Biochemist: The target is a glutathione-dependent peroxiredoxin from Roseobacteraceae: MAIEVGERLPEGTLLRRADGRNEEVPTRDLFANRRVVLFGVPGAFTGTCSTAHVPSYMRVMAPLAARGVDEVVCVSVNDPWVMQAWGESTGATMAGITLLADPSGDWVEALGQSFTYAPSGFYGRCRRFSALVEDGVVRIWHEELGAGVCEATAGEAMLAAMA

The starting antibody Fv is: VH: QVQLVQSGAEVKKPGSSVKVSCKASGYTFTDYLISWVRQAPGQGLEYLGYIGVYDGYTNYNEKFKGRVTITADKSTSTAYMELSSLRSEDTAVYYCARRLTGSLGYDDFDVWGQGTMVTVSS VL: DVVMTQSPLSLPVTLGQPASISCRSSQSLYRSLDGNLLNWFQQRPGQSPRRLIYKASNRASGVPDRFSGSGSGTDFTLKISRVEAEDVGVYYCMQDKQYPFTFGQGTKLEIK

This is the structural model for those sequences.
């Protein structure tokens, strides 16, 4: 059940590391009455996610903020310790990207973005996507045509679609 | 050196419109939002909304949505706020301020225009 | 809309003494990722507002360290450790958790 432009994102609770503890992030707090760019990735520390997808959003943080984007969020089916370490390793956290974990994969499944690809060790992981979300409603939705591709979901593509 | 310079005071009749300008200098105009805030005489501050200068995206306080229009002209580095169907309670000083959303927020609300007095008298 | 209530509305202070201003919101200003989304502004007589504090406790650039903010959830405080003559003006709290941003009524600080 793929999410469509004009649909409201499902509610859920994501996780992050904050001040030495796991902090719950209700999706209502994230999206309500805010303009948010959201992107999903198959896994922290993996090749395309680390070398293309995250860096593409790091490059466009300033022009997104200038358009009134309140937050840029990356979600992955990982635990919050892995997401924290990855955010530090890539520089994403320093650039202001919020990295959130969906460790059960329940929210990613509710988005219709869950997939399994055993040759890479991906079980119940998040497909690569990007979205512009306004007050919890999807306004832009991009997916990739093939595995290991980061073109339609990249930060520059989001910025261009918002023009 | 960063400045926002607003247009001069206006006296208007009820039912008319006013358009206040806010000219930016000393920074890259398209890198920030411009917000508008007003202050009735002897009263507090009230937020009107903002424009994202780069793409023209606007967000208005619902109280004023339908009467307020915020625009920007990139070629002159100038933002505008137009308020229509004026009433006596719209008498206020109108301020522009630059904003930046997200984690870059130390630059948020850091530069304000000098204010523009709009008087609505019957 | 989030209602912001300040007290006191008028605050006469002797030079060199501390001052304290309270701000209460009608709902929690805490956001899981950002902390407490509460700002303090100063408006000196005849001037535009100036941001003093953001995220409840962070001083904006160029703000003297005699200004401090504290609080969480719905209850916040601005403190001036030693009031100086240039501190005369009106102080406003503002929430930026949700649009529209809303301000308190203001607290007028005067030297007595």
């Amino acid at each position: 059940m793929a999410i469509e432009v004009g649909e409201r994102l499902p509610e859920g609770t994501l996780l992050r590391r904050a001040d030495g503890r796991n902090e719950e992030v209700p999706t209502r707090d994230l999206f309500a009455n805010r303009r948010v760019v959201l992107f999903g990735v198959p896994g922290a520390f993996t090749g395309t996610c680390s070398t293309a997808h995250v860096p593409s959003y790091m490059r466009v943080m300033a022009p997104l903020a200038a358009r009134g984007v309140d937050e840029v969020v990356c979600v992955s089916v990982n635990d919050p310790w892995v997401m924290q370490a990855w955010g530090e390793s890539t520089g994403a956290t320093m650039a202001g990207i919020t990295l959130l974990a969906d460790p059960s994969g329940d929210w990613v499944e509710a988005l219709g973005q869950s997939f399994t690809y055993a040759p890479s060790g991906f079980y119940g992981r998040c497909r690569r996507f990007s979205a512009l979300v306004e007050d919890g409603v999807v306004r832009i939705w991009h997916e990739e045509l093939g595995a290991g591709v980061c073109e339609a979901t990249a930060g520059e593509a989001m910025l261009a679609a918002m023009a | 050196q960063v400045q926002l310079v607003q247009s001069g005071a206006e006296v208007k009749k009820p039912g008319s419109s006013v358009k206040v300008s806010c000219k930016a200098s000393g920074y890259t105009f398209t890198d920030y939002l411009i917000s508008w805030v007003r202050q009735a005489p002897g009263q507090g501050l009230e937020y009107l909304g903002y424009i994202g200068v780069y793409d023209g995206y606007t967000n208005y306080n619902e109280k004023f949505k339908g009467r307020v229009t915020i625009t920007a002209d990139k070629s002159t580095s100038t933002a505008y706020m137009e308020l229509s169907s004026l009433r006596s309670e719209d008498t206020a000083v109108y301020y522009c301020a630059r904003r930046l959303t997200g984690s870059l927020g130390y630059d948020d609300f850091d530069v304000w225009g000098q204010g523009t007095m709009v008087t609505v008298s019957s | 809309d989030v209602v912001m209530t300040q007290s006191p509305l008028s605050l006469p202070v002797t030079l060199g003494q501390p001052a304290s201003i309270s701000c209460r919101s009608s709902q929690s200003l805490y956001r899981s990722l950002d902390g407490n989304l509460l700002n303090w502004f100063q408006q000196r007589p005849g001037q535009s507002p100036r941001r003093l504090i953001y995220k409840a406790s962070n001083r904006a650039s160029g703000v003297p360290d005699r200004f401090s903010g504290s609080g969480s959830g719905t209850d916040f405080t601005l403190k001036i450790s030693r009031v100086e003559a240039e501190d005369v003006g009106v102080y406003y709290c503002m929430q930026d958790k949700q649009y529209p941003f809303t301000f308190g009524q203001g607290t007028k600080l005067e030297i007595k």

Structural biologist: All structures and binding effects here are computed predictions, not measurements.

Biochemist: Numbering each chain sequentially, heavy-chain Thr101 hydrogen-bonds to the backbone of target Ala65 and Val69 and touches Gly68. How would Thr101Ser change the interaction?

Structural biologist: Predicted binding hardly changes, so threonine stays. Serine keeps only the target Gly68 contact, suggesting those hydrogen bonds are dispensable.

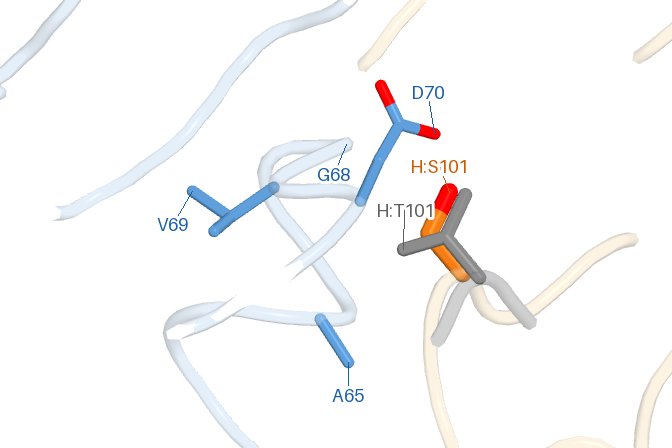
Heavy-chain Thr101Ser near target Ala65, Gly68 and Val69, with the old side chain gray, the new orange and target residues blue. The close-ups each come from a single predicted structure, whose polar contacts are dashed; a bond that most other predictions lack is treated as absent in the text.

Biochemist: Light-chain Leu33 rests against target Arg16 and Thr98. How does Leu33Tyr look?

Structural biologist: Promising: predicted binding improves, making this the current lead. Tyrosine keeps both partners, and heavy-chain Leu100 gains contact with target Ala66, but neither observation clearly explains the gain.

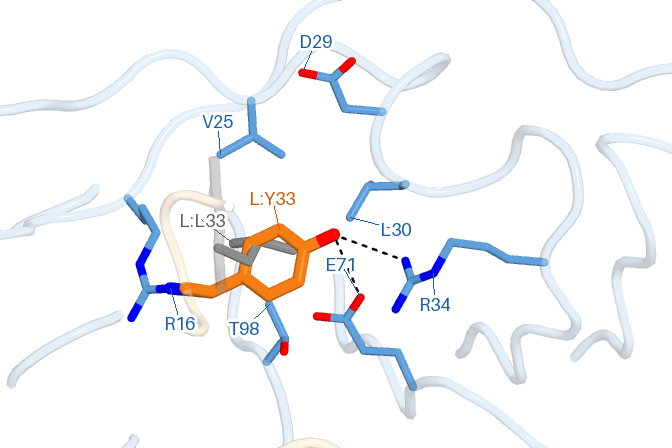
Light-chain Leu33Tyr near target Arg16 and Thr98.

Biochemist: With those same neighbors, would light-chain Tyr33Val bind better or worse than the current lead?

Structural biologist: Neither, by prediction, so tyrosine stays. Valine still meets target Arg16 and Thr98, though heavy-chain Leu100 loses target Ala66. An aromatic ring seems unnecessary.

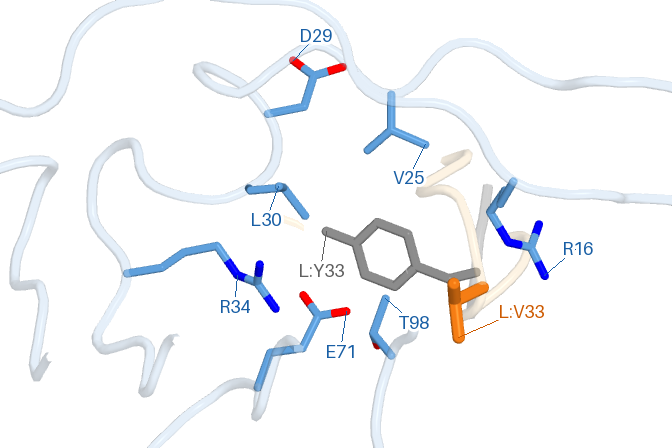
Light-chain Tyr33Val near target Arg16 and Thr98.

Biochemist: Heavy-chain Leu100 lies against the target's helical Ala65 and Ala66. Describe how the Leu100Val mutant binds.

Structural biologist: In the model, much like the current lead, which stands. Valine makes no steady contact, and heavy-chain Ser103 loses its hydrogen bond to the target Gly96 backbone, so these interactions probably contribute little.

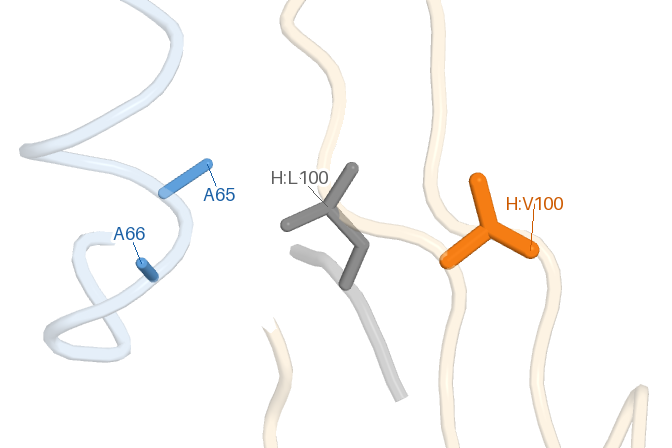
Heavy-chain Leu100Val near target Ala65 and Ala66.

Biochemist: Heavy-chain Asp55 forms a salt bridge with target Arg35. Does binding survive Asp55Trp intact?

Structural biologist: No, predicted binding weakens greatly, so aspartate stays. The mutant cannot be placed reliably on the target. Replacing a charge partner with a bulky neutral ring is the likely cause.

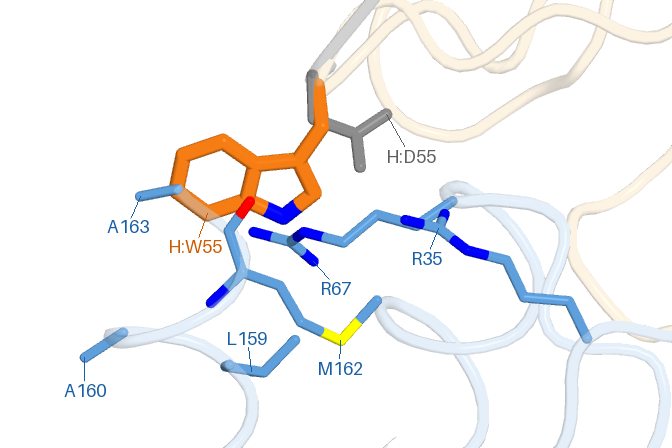
Heavy-chain Asp55Trp, laid onto the earlier design's pose, near target Arg35 and Arg67.

Biochemist: Heavy-chain Val53 has no consistent target contact. Can you tell me how binding shifts, if at all, with Val53Pro?

Structural biologist: It shifts upward in the prediction, and proline is carried forward. It makes no steady contact either. Light-chain Ser32 now touches target Val25, while heavy-chain Leu33, Leu100 and Thr101 lose contact with target Arg67, Ala66 and Gly68, respectively. The contacts don't explain the gain; proline may stiffen its loop, CDR-H2, in a useful shape.

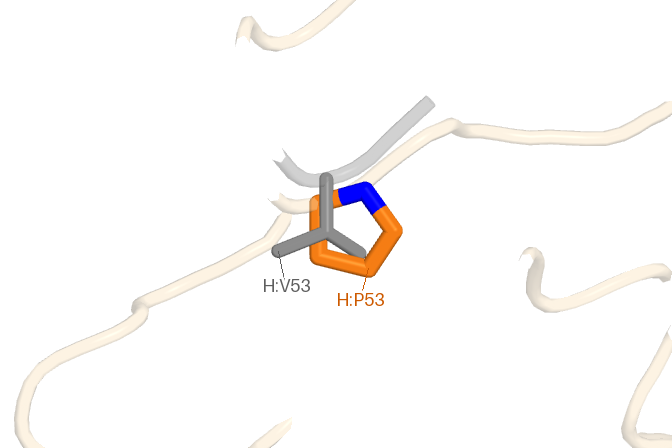
Heavy-chain Val53Pro, with no target residue close enough to draw.

Biochemist: Light-chain Tyr30 leans on and hydrogen-bonds to target Glu23. How would Tyr30Gln change the interaction?

Structural biologist: It is predicted to weaken it sharply, so tyrosine remains. Glutamine only grazes target Asp19, and contacts elsewhere with target Gly96, Arg34 and Val25 disappear. It probably lacks the ring's reach and packing surface.

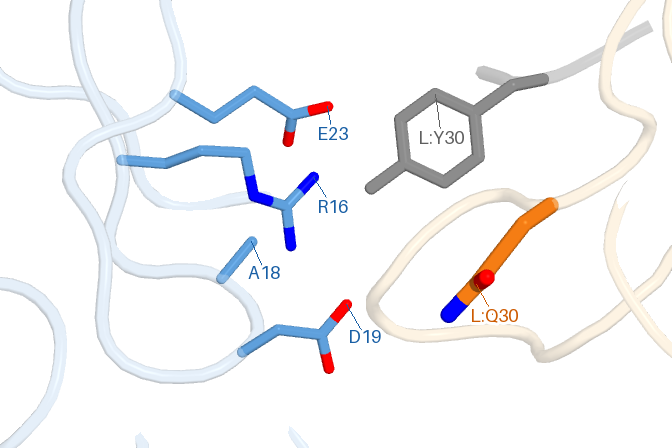
Light-chain Tyr30Gln near target Asp19 and Glu23.

Biochemist: Heavy-chain Tyr57 sits against target Arg35. How does Tyr57Asp look?

Structural biologist: Very poor; computed binding deteriorates greatly, and tyrosine stays. No dependable binding arrangement emerges. Although aspartate could attract arginine, this spot seems to need a broad packing surface.

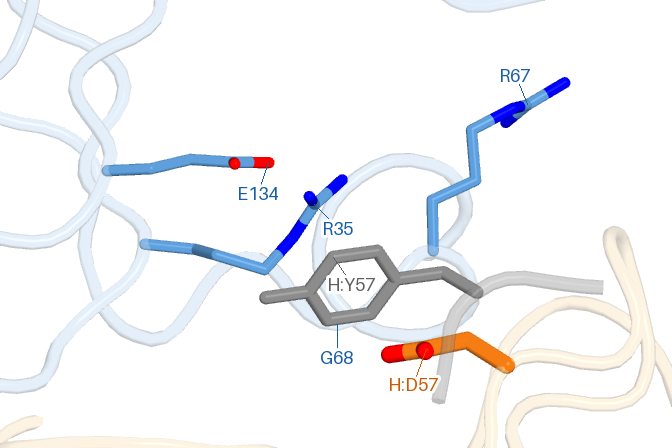
Heavy-chain Tyr57Asp near target Arg35 and Glu134.

Biochemist: Heavy-chain Leu33 touches target Ala66 and Gly68. Would Leu33Ile bind better or worse?

Structural biologist: Far worse, the model predicts, so leucine stays. Isoleucine keeps only target Ala66. Heavy-chain Tyr50 gains a hydrogen bond to the target Gly68 backbone, and light-chain Ser32 loses target Val25. Branching nearer the backbone probably fits this surface poorly.

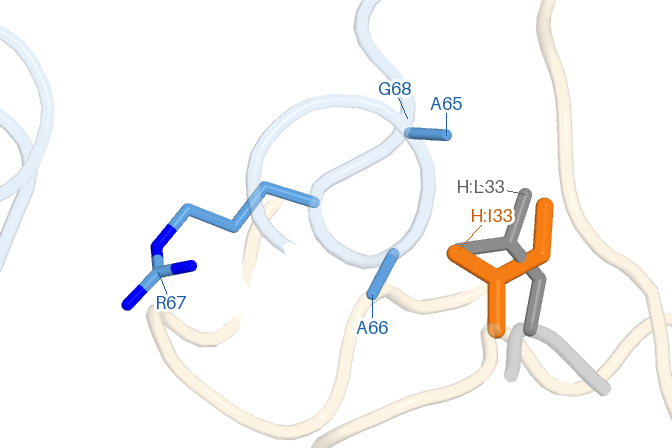
Heavy-chain Leu33Ile near target Ala66 and Gly68.

Biochemist: Heavy-chain Leu100 now contacts target Ala65. Describe how Leu100Trp compares.

Structural biologist: It is expected to bind more weakly and is dropped. Tryptophan finds no steady partner, and heavy-chain Tyr50, Ser103 and Leu104 lose target Gly68, Gly96 and Ala62, respectively. Since valine is tolerated, excess bulk disturbing the neighbors seems the likely problem.

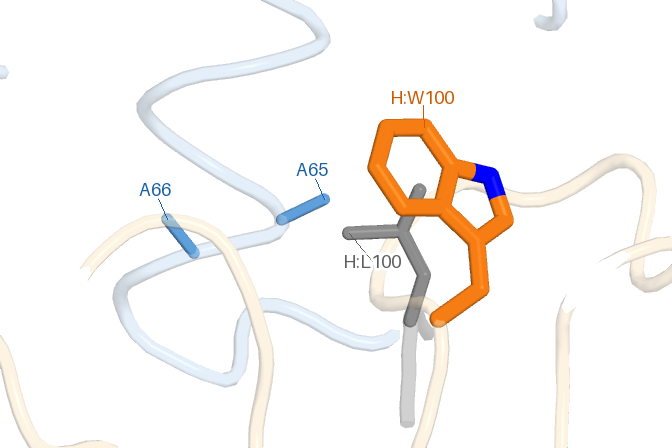
Heavy-chain Leu100Trp near target Ala65 and Ala66.

Biochemist: Light-chain Asp34 lies near target Glu71, also negatively charged. Does binding survive Asp34Asn intact?

Structural biologist: Yes, and predicted binding improves greatly, making this the current lead. Asparagine just brushes target Glu71; light-chain Tyr33 gains target Thr93, while light-chain Ser32 loses target Val25. Removing the charge while keeping the size probably relieves repulsion.

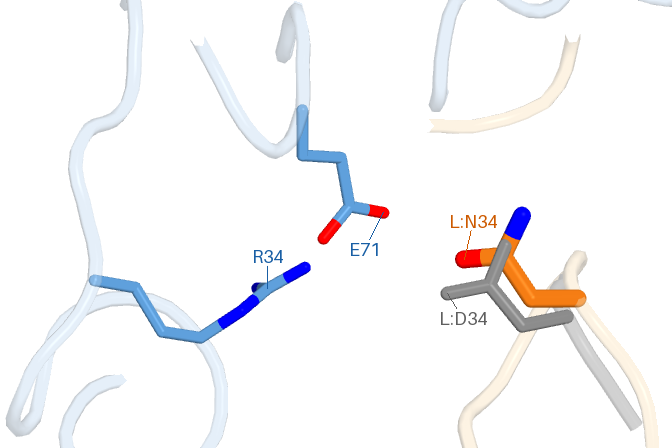
Light-chain Asp34Asn near target Arg34 and Glu71.

Biochemist: Light-chain Tyr99 touches and hydrogen-bonds to target Asp70, and its backbone bonds to target Asn33. How does binding shift, if at all, with Tyr99Phe?

Structural biologist: Steeply downward in the prediction, so tyrosine stays. Phenylalanine only skims target Asn33, and light-chain Tyr33 loses target Thr93. Only the hydroxyl is removed, so its bond to target Asp70 appears important.

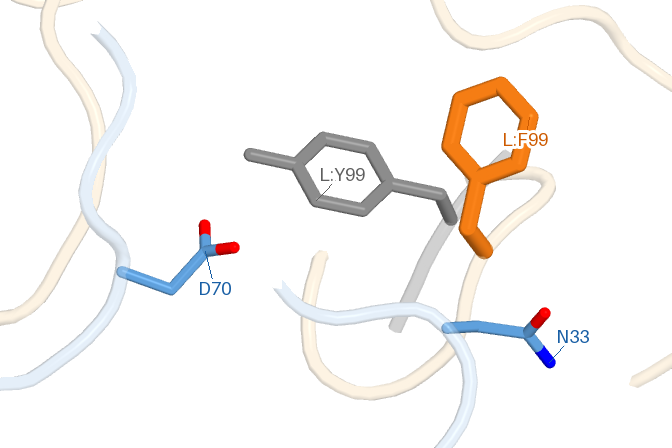
Light-chain Tyr99Phe near target Asn33 and Asp70.

Biochemist: Light-chain Tyr30 still engages target Glu23. How would Tyr30Gln change the interaction in the current lead?

Structural biologist: Modelled binding again weakens sharply, and the mutation is dropped. Glutamine scarcely reaches target Asp19. Heavy-chain Asn59 gains a hydrogen bond to target Asn33, but light-chain Tyr99 loses its own, and light-chain Tyr33 releases target Leu99. Tyrosine seems to matter in both backgrounds.

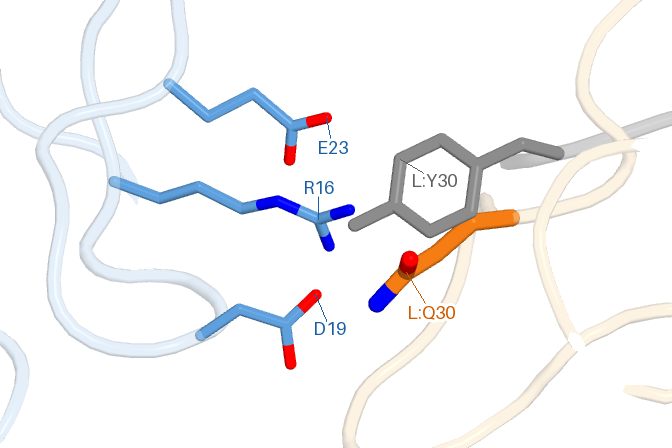
Light-chain Tyr30Gln near target Arg16, Asp19 and Glu23.

Biochemist: Light-chain Arg31 hydrogen-bonds to the target Asp29 backbone and lies against target Arg34, a like charge. How does Arg31Asp look?

Structural biologist: Very poor; predicted binding falls greatly, so arginine stays. Aspartate forms a salt bridge with target Arg16, but light-chain Tyr30 swaps target Glu23 for Asp19, and light-chain Tyr33 loses its bond to the target Leu99 backbone. Disturbing this loop apparently outweighs the bridge and new heavy-chain contacts with target Asn33 and Val69.

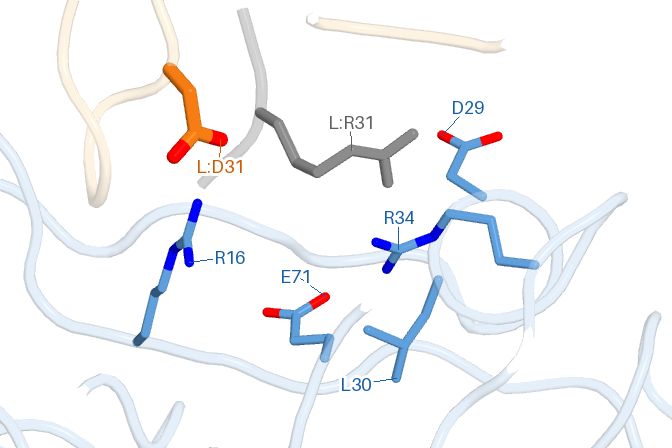
Light-chain Arg31Asp near target Arg16, Asp29 and Arg34.

Biochemist: Light-chain Ser32 hydrogen-bonds to target Glu23. Would Ser32Tyr bind better or worse?

Structural biologist: Worse, by prediction, so serine stays. Tyrosine rests on target Arg16 instead. Light-chain Tyr30 loses target Glu23, and light-chain Arg31 trades target Asp29 for a salt bridge with target Glu71. The heavy chain again gains contacts with target Asn33 and Val69, but the larger ring probably displaces its neighbors.

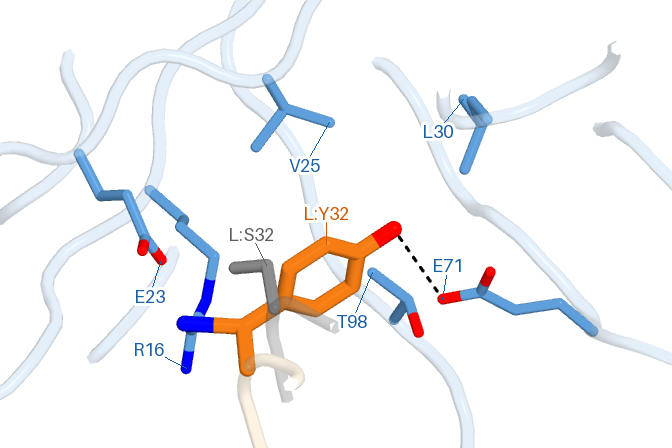
Light-chain Ser32Tyr near target Arg16 and Glu23.

Biochemist: Which design is best overall?

Structural biologist: The one combining heavy-chain Val53Pro with light-chain Leu33Tyr and Asp34Asn, predicted to bind far better than the start: VH: QVQLVQSGAEVKKPGSSVKVSCKASGYTFTDYLISWVRQAPGQGLEYLGYIGPYDGYTNYNEKFKGRVTITADKSTSTAYMELSSLRSEDTAVYYCARRLTGSLGYDDFDVWGQGTMVTVSS VL: DVVMTQSPLSLPVTLGQPASISCRSSQSLYRSYNGNLLNWFQQRPGQSPRRLIYKASNRASGVPDRFSGSGSGTDFTLKISRVEAEDVGVYYCMQDKQYPFTFGQGTKLEIK

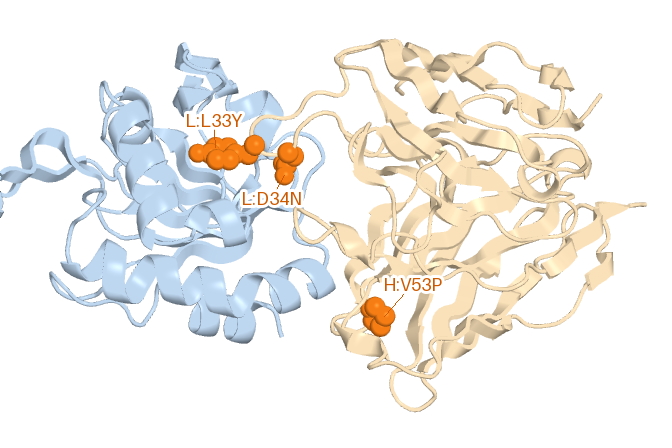
The final complex, with the target pale blue, the binder pale orange and side chains differing from the start as orange spheres.

Biochemist: What does this target want from a binder?

Structural biologist: In the heavy chain, the predictions favor acidic Asp55 and aromatic Tyr57 at target Arg35, Leu33 against target Ala66 and Gly68, and proline at 53. In the light chain, they favor hydrogen-bonding tyrosines at 30 and 99 for target Glu23 and Asp70, arginine at 31, small polar serine at 32, tyrosine or valine at 33, and neutral asparagine at 34. They disfavor negative charge at light-chain 31 and 34 or heavy-chain 57, isoleucine's branching at heavy-chain 33, and bulky rings at heavy-chain 55 and 100 or light-chain 32.